Interviewer: The target is a head-tail adaptor protein from Micrococcales: MAGEIVVRLRDVATGVDPYGNPVETTTETAIPGAFFAPEQASRESTEVGRESVTIKPSLYFPKSWPDITARDRVRVRGREYAVDGEPADWRSPWGSSLGGLVVTLQRVEG

The starting binder is an antibody Fv: VH: EVQLVESGGGLVQPGGSLRLSCAASGFTYDLPLESWVRQAPGKGLEWVSLILVDGDTSYADSVKGRFIISRDNSKNTLYLQMNSLRAEDTAVYYCARVEVLPNKPVWGQGTTVTVSS VL: DIQLTQSPSFLSASVGDRVTITCRASQGDGDYLAWYQQKPGKAPKLLIYGESNLASGVPSRFSGSGSGTEFKLTISSLQPEDFATYYCQQQDSDDKLTFGQGTRLEIK

Predicted complex (target, then binder):
């Protein structure tokens, strides 16, 4: 499956108001080449508690390292997610080009 | 802990075909880098093929055109279709999978392919 | 394509010895040399990747070094559980992987 375009949402400062409070504007940037893994739960269980493991949604950009940071939000398939922690600069042990950026996501509430 | 189980090995005549499977179980991230590696009896490791999440593949020259790596994401299973088998394809075939964490390969225990008249 | 040649092919050493295994690449433009340990009847285990990075869970007595066409795996104080065959592995320019022929390490 070819990669898809996702939208990075980033708040940037555009000035301050008369009381010294920052004024921010949300920028939207299209980023191509994403492979999205939706949230999952394992159905296999041999012990109590293993069924509760939830795999958070994630983005993977094979052989590319787009500018996405922990403070960003991302829109994927019409839904908005927060970036959960710093994106990982993943380099596979088999070869550095067999890696890419991995972005763990969490759903944005309300 | 991802666990990999290979299957589909057996005895086959030269010119025959076999399909190997590698089923992954346990906790996975669904963004794998996967490979087949083989080892002939008493010999060293030989890389066979790999597949990336975007479907890009690569093959060792010794198998290119005869072997096809593929993946079924719905079954979390890696395949190796082996055609036009030759005696030198006799080996234990391992599947291997790398996930970002812990960023090291997980290996199956291998499945044996014997190509003999 | 890159060919990897290990030396020695066979090595016998005592517990506590410092052991060095060399891997030579036929070309200097390969990528990300790794070292694996394989015990009889088992699948390989990653020790070192990217020339010198220790894989998680691997004891610190293992280290890797080198660049270009010559790379080394060093075991600083050999332990009885280190009896195994060791392989180097590298990526070439076409996303192909290549293993060295192996070095068999026997203890005592």
């Amino acid at each position: 499956m070819a990669g898809e375009i996702v939208v990075r949402l980033r708040d940037v400062a555009t000035g301050v108001d008369p009381y010294g409070n920052p004024v921010e504007t949300t920028t939207e940037t299209a980023i191509p080449g994403a492979f999205f893994a939706p949230e999952q739960a394992s159905r296999e269980s041999t012990e109590v508690g293993r069924e509760s493991v939830t795999i958070k949604p994630s983005l993977y950009f094979p052989k590319s390292w787009p500018d996405i940071t922990a403070r960003d939000r991302v829109r994927v398939r019409g839904r908005e997610y927060a970036v959960d922690g710093e994106p990982a600069d993943w380099r596979s042990p088999w070869g550095s080009s067999l890696g890419g950026l991995v972005v763990t996501l969490q759903r944005v509430e309300g | 802990e991802v666990q990999l189980v290979e299957s589909g090995g057996g005895l086959v005549q030269p010119g025959g075909s076999l399909r190997l499977s590698c089923a992954a179980s346990g906790f996975t991230y669904d963004l794998p880098l996967e490979s087949w590696v083989r080892q002939a009896p008493g010999k060293g490791l030989e890389w066979v093929s790999l597949i990336l999440v975007d479907g890009d593949t690569s093959y060792a020259d010794s198998v290119k055109g005869r072997f096809i790596i593929s993946r079924d994401n719905s079954k979390n299973t890696l395949y190796l279709q082996m055609n036009s088998l030759r005696a030198e394809d006799t080996a234990v075939y391992y599947c291997a999978r790398v996930e970002v964490l812990p960023n090291k390969p997980v290996w199956g225990q291998g499945t044996t392919v014997t190509v003999s008249s | 394509d890159i060919q990897l040649t290990q030396s020695p092919s066979f090595l016998s050493a005592s517990v506590g010895d410092r052991v060095t295994i060399t891997c030579r690449a036929s070309q200097g433009d390969g990528d990300y040399l790794a070292w694996y340990q394989q015990k009889p009847g088992k699948a390989p285990k990653l020790l070192i990747y990217g020339e010198s990075n220790l894989a998680s869970g691997v004891p610190s007595r293992f280290s890797g070094s080198g660049s270009g066409t010559e790379f080394k795996l060093t075991i600083s104080s050999l332990q009885p559980e280190d009896f195994a065959t060791y392989y180097c592995q590298q990526q070439d320019s076409d996303d192909k992987l290549t293993f060295g022929q192996g070095t068999r390490l026997e203890i005592k």

Where do they meet?

Designer: The site spans target strands bearing Phe35, Ile55, Tyr60 and Trp90, and loops bearing Lys63 and Ser92 through Leu98. Binder residues are prefixed H: or L: for heavy or light chain, numbered sequentially along each; target residues have no prefix. All structures and binding effects here are computed, and none has been tested experimentally.

Interviewer: True or false: H:Glu34→Tyr with H:Asn103→Thr strengthens binding.

Designer: False; predicted binding is essentially unchanged. Either residue at H:34 only grazes Trp94. Threonine keeps the hydrogen bond to Trp90 and trades one to the Arg91 backbone for packing against Pro93. The start remains the running best.

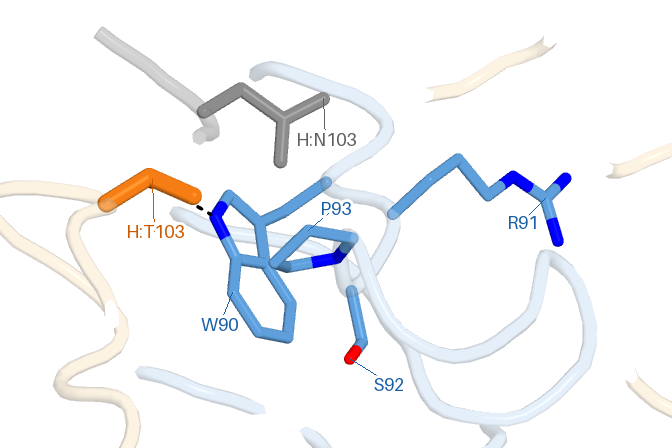
H:Asn103→Thr near Trp90, Arg91 and Pro93, with the old side chain gray, the new orange and target residues blue. The close-ups each come from a single predicted structure, whose polar contacts are dashed; the description keeps to bonds found in a majority of the models.

Interviewer: Tighter or looser binding after H:Val98→Leu and H:Val100→Ile?

Designer: Neither, really, in the prediction. The larger side chains keep their contacts around Trp90, with leucine also reaching Ser92 and isoleucine Tyr60, but the pair is not adopted.

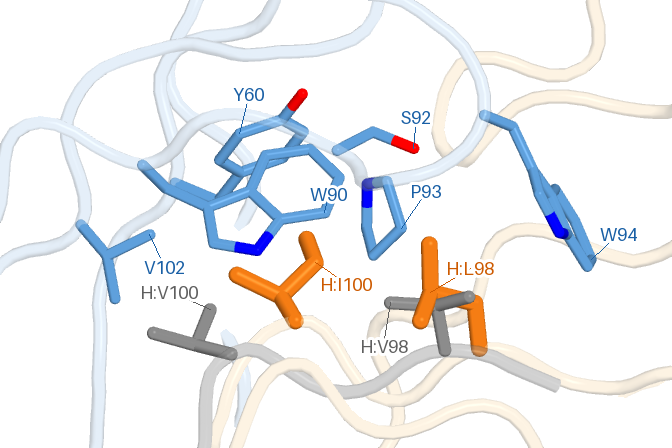
H:Val98→Leu and H:Val100→Ile near Tyr60, Trp90, Ser92 and Trp94.

Interviewer: Is complex formation favoured or disfavoured by H:Val100→Ile with L:Gln91→Val?

Designer: Favoured, as modelled. Isoleucine adds Tyr60 to its Trp90 and Val102 contacts. L:Val91 stays against Gly95 but gives up glutamine's Leu98 contact and Ser97 hydrogen bond, while L:Asp31 gains a bond to the Ser97 backbone. More hydrophobic side chains may suit these surfaces, though this variant isolates neither change. Both enter the running best.

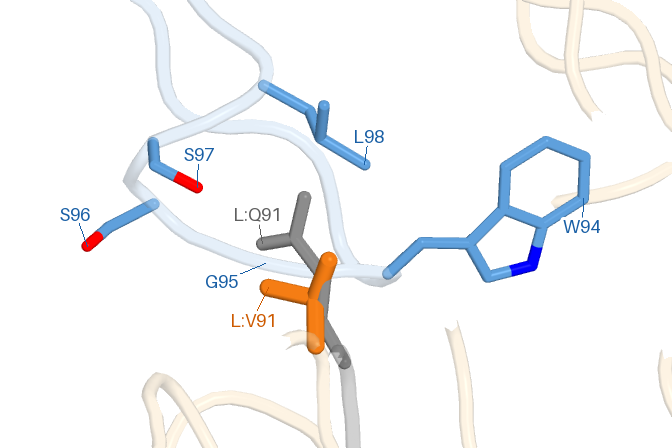
L:Gln91→Val beside Gly95, Ser97 and Leu98.

Interviewer: With H:Asp54→Thr and L:Tyr49→Trp, is binding tightened or loosened?

Designer: Seemingly neither, by prediction. Threonine keeps Phe35 and touches Pro62, but a backbone hydrogen bond with Met1 disappears. Tryptophan rests on Pro93 just as tyrosine does. Neither is kept.

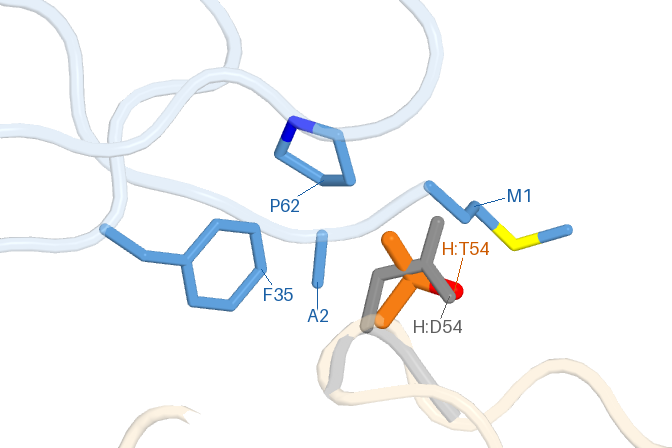
H:Asp54→Thr near Met1, Phe35 and Pro62.

Interviewer: If we make H:Phe27→Leu and H:Tyr29→His, do we lose affinity?

Designer: No, predicted affinity is kept. Leucine loses phenylalanine's packing against Gln40 and Ile55, and histidine only brushes the target where tyrosine lies against Ala37 and Ile55. These contacts appear dispensable, but the running best stands.

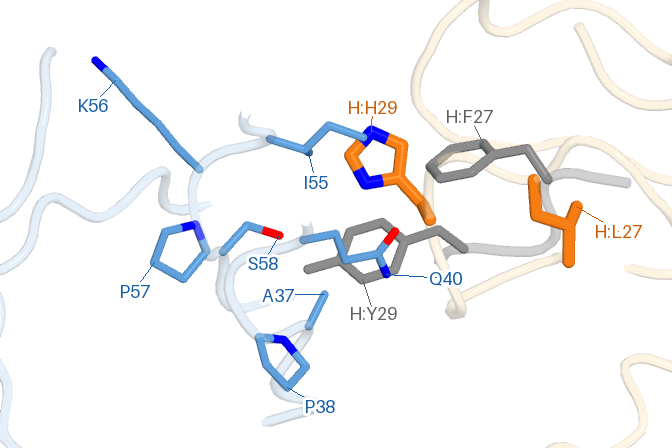
H:Phe27→Leu and H:Tyr29→His near Ala37, Gln40 and Ile55.

Interviewer: True or false: H:Tyr29→His alone strengthens binding.

Designer: False; modelled binding stays about level. The smaller ring holds Ile55 and lets go of Ala37. Tyrosine stays.

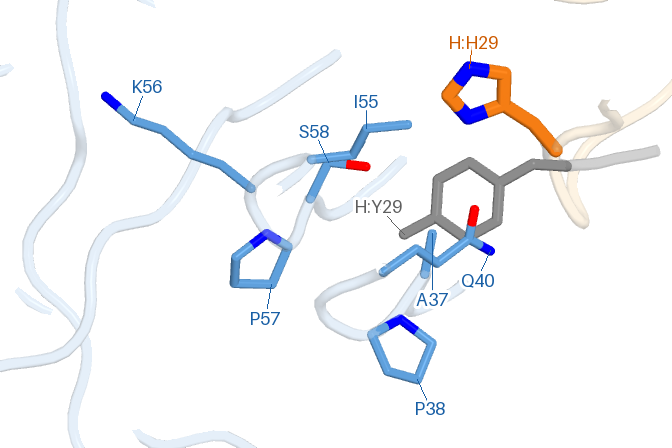
H:Tyr29→His near Ala37 and Ile55.

Interviewer: Tighter or looser after H:Ile100→Gln and H:Asn103→Trp?

Designer: Looser, the prediction says, so both are dropped. Glutamine keeps isoleucine's neighbours but puts a polar amide among Tyr60, Trp90 and Val102. Tryptophan lies against Trp90 and Pro93 without asparagine's hydrogen bonds to Trp90 and the Arg91 backbone. Either change could be responsible, although the earlier threonine variant suggests the Arg91 bond is expendable.

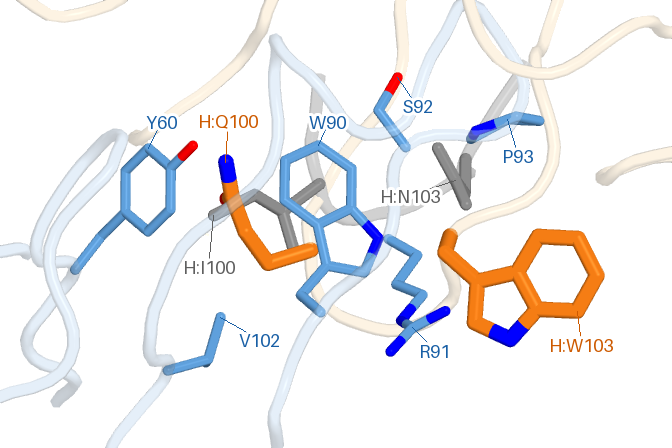
H:Ile100→Gln and H:Asn103→Trp near Tyr60, Trp90, Arg91 and Val102.

Interviewer: Is complex formation favoured or disfavoured by L:Tyr32→Phe?

Designer: Neither; computed formation is unaffected. Phenylalanine covers the same residues, Arg91, Ser92, Pro93, Gly95 and Ser96, so the hydroxyl seems to add little. The change is set aside.

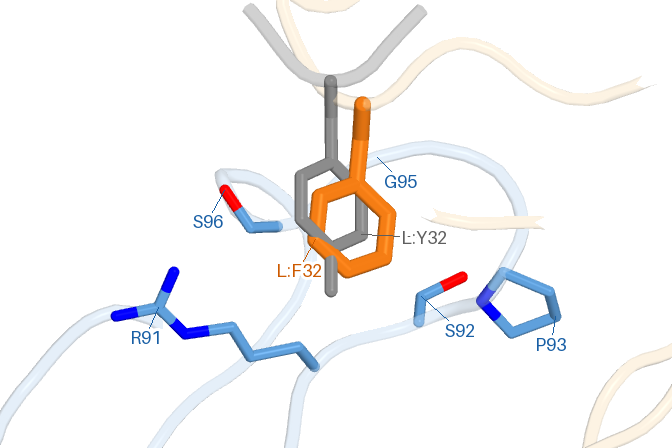
L:Tyr32→Phe beside Arg91, Pro93 and Ser96.

Interviewer: With H:Tyr29→Trp, is binding tightened or loosened?

Designer: Apparently neither, in the model. The bigger ring retains Ala37 and loses Ile55, the reverse of histidine. Tyrosine again stays.

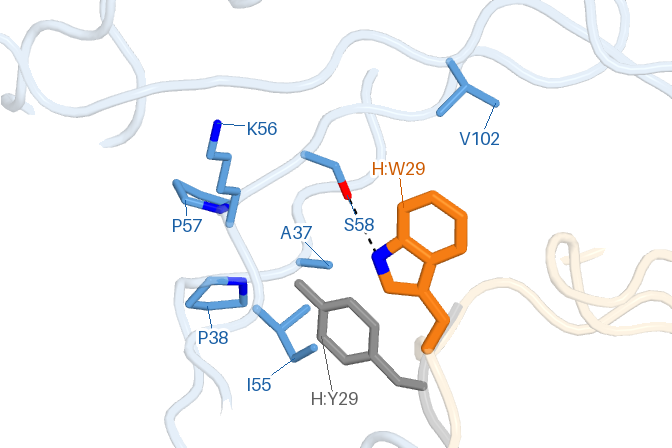
H:Tyr29→Trp near Ala37 and Ile55.

Interviewer: If we combine H:Tyr29→His and H:Val98→Leu, do we lose affinity?

Designer: No, affinity is expected to hold about steady. Histidine again gives up Ala37, and leucine meets the same Trp90, Pro93 and Trp94 as valine. The running best is unchanged.

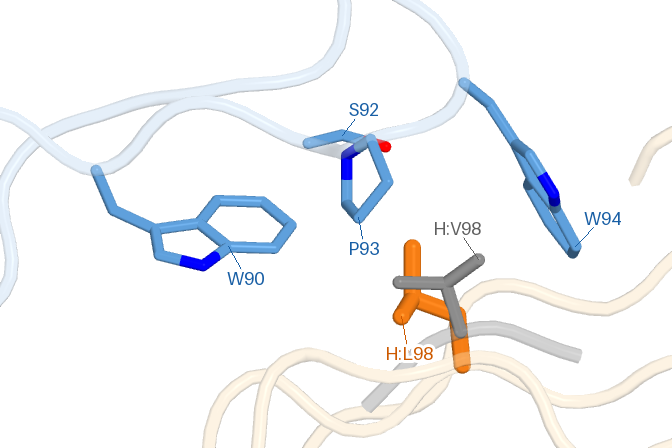
H:Val98→Leu near Trp90, Pro93 and Trp94.

Interviewer: True or false: H:Val98→Leu alone strengthens binding.

Designer: True, predicted binding improves, and leucine joins the running best. It adds Ser92 to valine's contacts, while the H:Ile100 backbone gains a hydrogen bond to Trp90. Leucine may fill this space better, but context seems to matter: no gain appears alongside H:His29, or in the earlier variant that still has L:Gln91.

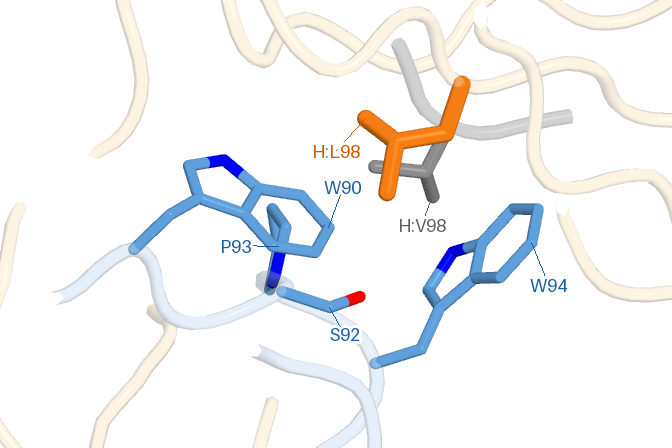
H:Val98→Leu near Trp90, Ser92, Pro93 and Trp94.

Interviewer: Tighter or looser after H:Leu52→Gln?

Designer: Neither, really, as computed. Both side chains only skim Lys63 and Leu98, so polarity probably matters little here. Leucine remains.

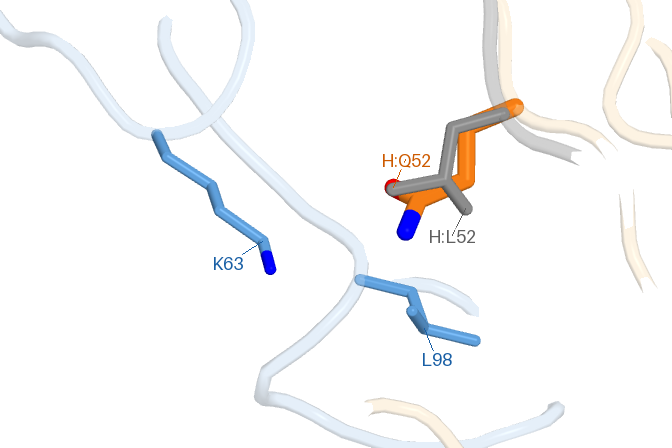
H:Leu52→Gln near Lys63 and Leu98.

Interviewer: Is complex formation favoured or disfavoured by H:Pro102→Thr with L:Tyr32→Asp?

Designer: Neither, according to the prediction. H:102 makes no lasting contact either way. Aspartate replaces ring packing against Arg91 and Ser96 with hydrogen bonds to Ser96, while L:Asp31 loses a bond to that serine, perhaps an even trade. Neither change is carried forward.

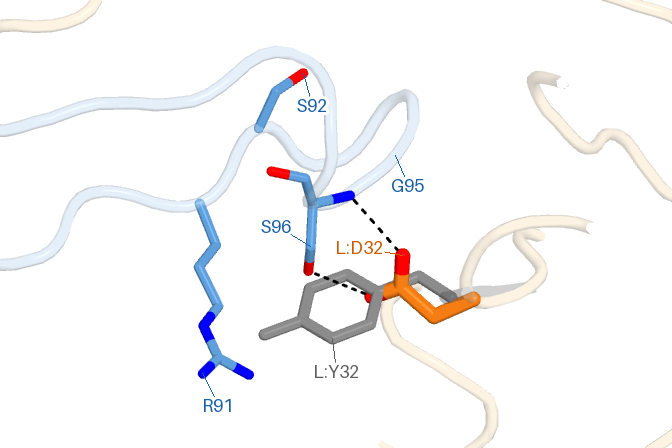
L:Tyr32→Asp near Arg91 and Ser96.

Interviewer: With L:Asp95→Pro, is binding tightened or loosened?

Designer: Loosened, by the look of the model. Proline still touches Leu98 but cannot form aspartate's salt bridge with Lys63. Losing that charge pair is the likely cost, though proline also constrains the backbone. Aspartate stays.

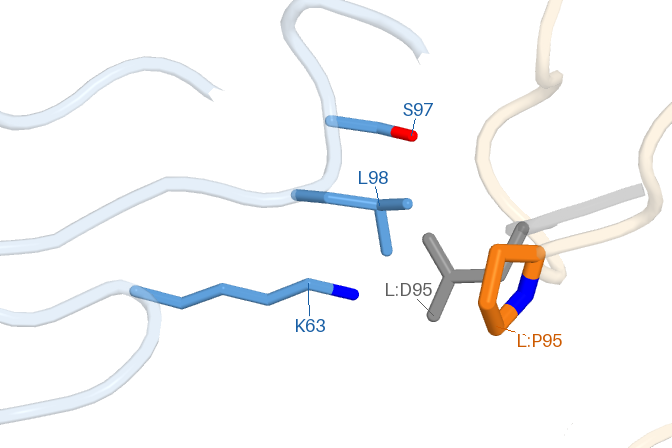
L:Asp95→Pro near Lys63, Ser97 and Leu98.

Interviewer: If we make L:Leu97→His, do we lose affinity?

Designer: Yes, predicted affinity falls sharply, so leucine is retained. Histidine still meets Trp94, but L:Gln89 loses its hydrogen bond to that residue's backbone and H:Leu98 loses Ser92. A polar, rigid ring probably fits poorly in the largely hydrophobic pocket around Trp94.

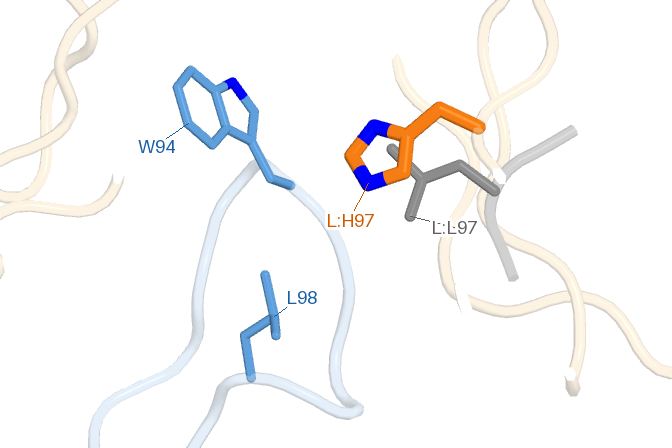
L:Leu97→His beside Trp94 and Leu98.

Interviewer: True or false: H:Leu52→Gln with L:Tyr32→Asp strengthens binding.

Designer: False; computed binding hardly moves. H:52 remains at the fringe, and aspartate again swaps ring packing for a Ser96 hydrogen bond as L:Asp31 loses one. Both are left out.

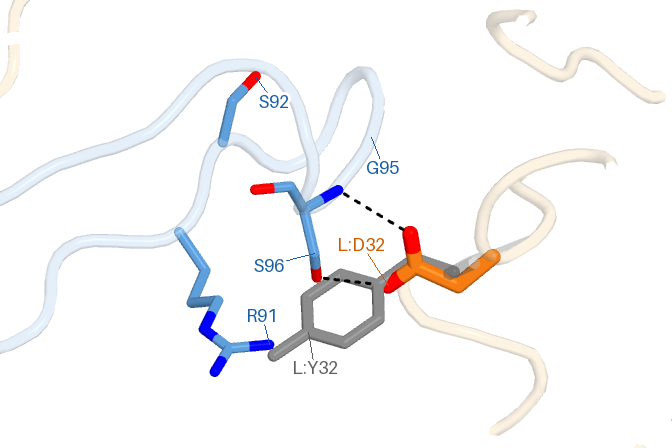
L:Tyr32→Asp beside Arg91, Gly95 and Ser96.

Interviewer: Tighter or looser after H:Pro105→Leu?

Designer: Neither, in the prediction. Leucine settles against Trp94, which proline only grazes, and the contacts do not explain why that brings no gain. Proline stays.

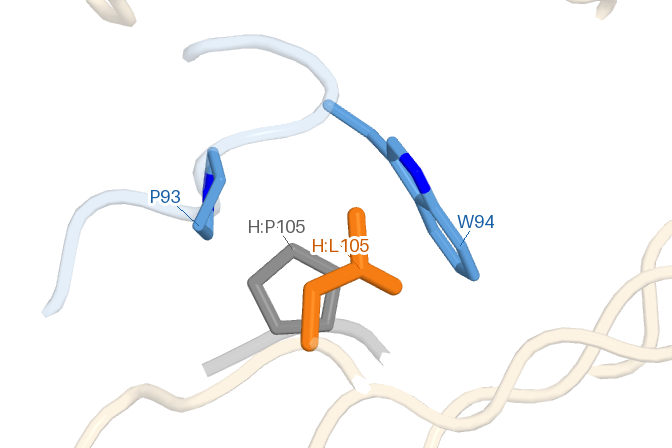
H:Pro105→Leu near Pro93 and Trp94.

Interviewer: Which design comes out best overall?

Designer: The one carrying H:Val98→Leu, H:Val100→Ile and L:Gln91→Val. It is predicted to bind far better than the start, with a confidently modelled interface: VH: EVQLVESGGGLVQPGGSLRLSCAASGFTYDLPLESWVRQAPGKGLEWVSLILVDGDTSYADSVKGRFIISRDNSKNTLYLQMNSLRAEDTAVYYCARLEILPNKPVWGQGTTVTVSS VL: DIQLTQSPSFLSASVGDRVTITCRASQGDGDYLAWYQQKPGKAPKLLIYGESNLASGVPSRFSGSGSGTEFKLTISSLQPEDFATYYCQQVDSDDKLTFGQGTRLEIK

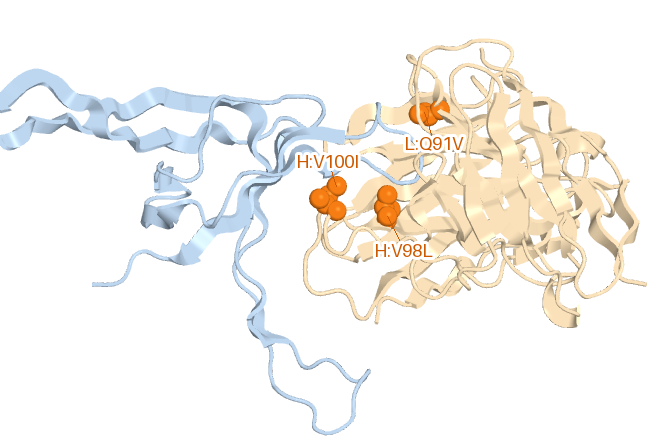
The final complex, with the target pale blue, the binder pale orange and side chains that differ from the start as orange spheres.

Interviewer: What does this target want from a binder?

Designer: The predictions favour a mostly hydrophobic enclosure for Trp94, including H:Leu33, H:Leu50, H:Leu98 and L:Leu97, with hydrogen bonds from L:Tyr36 and L:Gln89. They favour three aliphatic side chains in combination: leucine at H:98 and isoleucine at H:100 against Trp90, and valine at L:91 against Gly95. They also favour aspartate at L:95 opposite Lys63, and probably a small hydrogen-bonding residue at H:103 for Trp90.

H:27, H:29, H:52 and L:32 tolerate the replacements tried, without predicted gain. The changes to avoid are histidine at L:97 above all, proline at L:95, and glutamine at H:100 paired with tryptophan at H:103.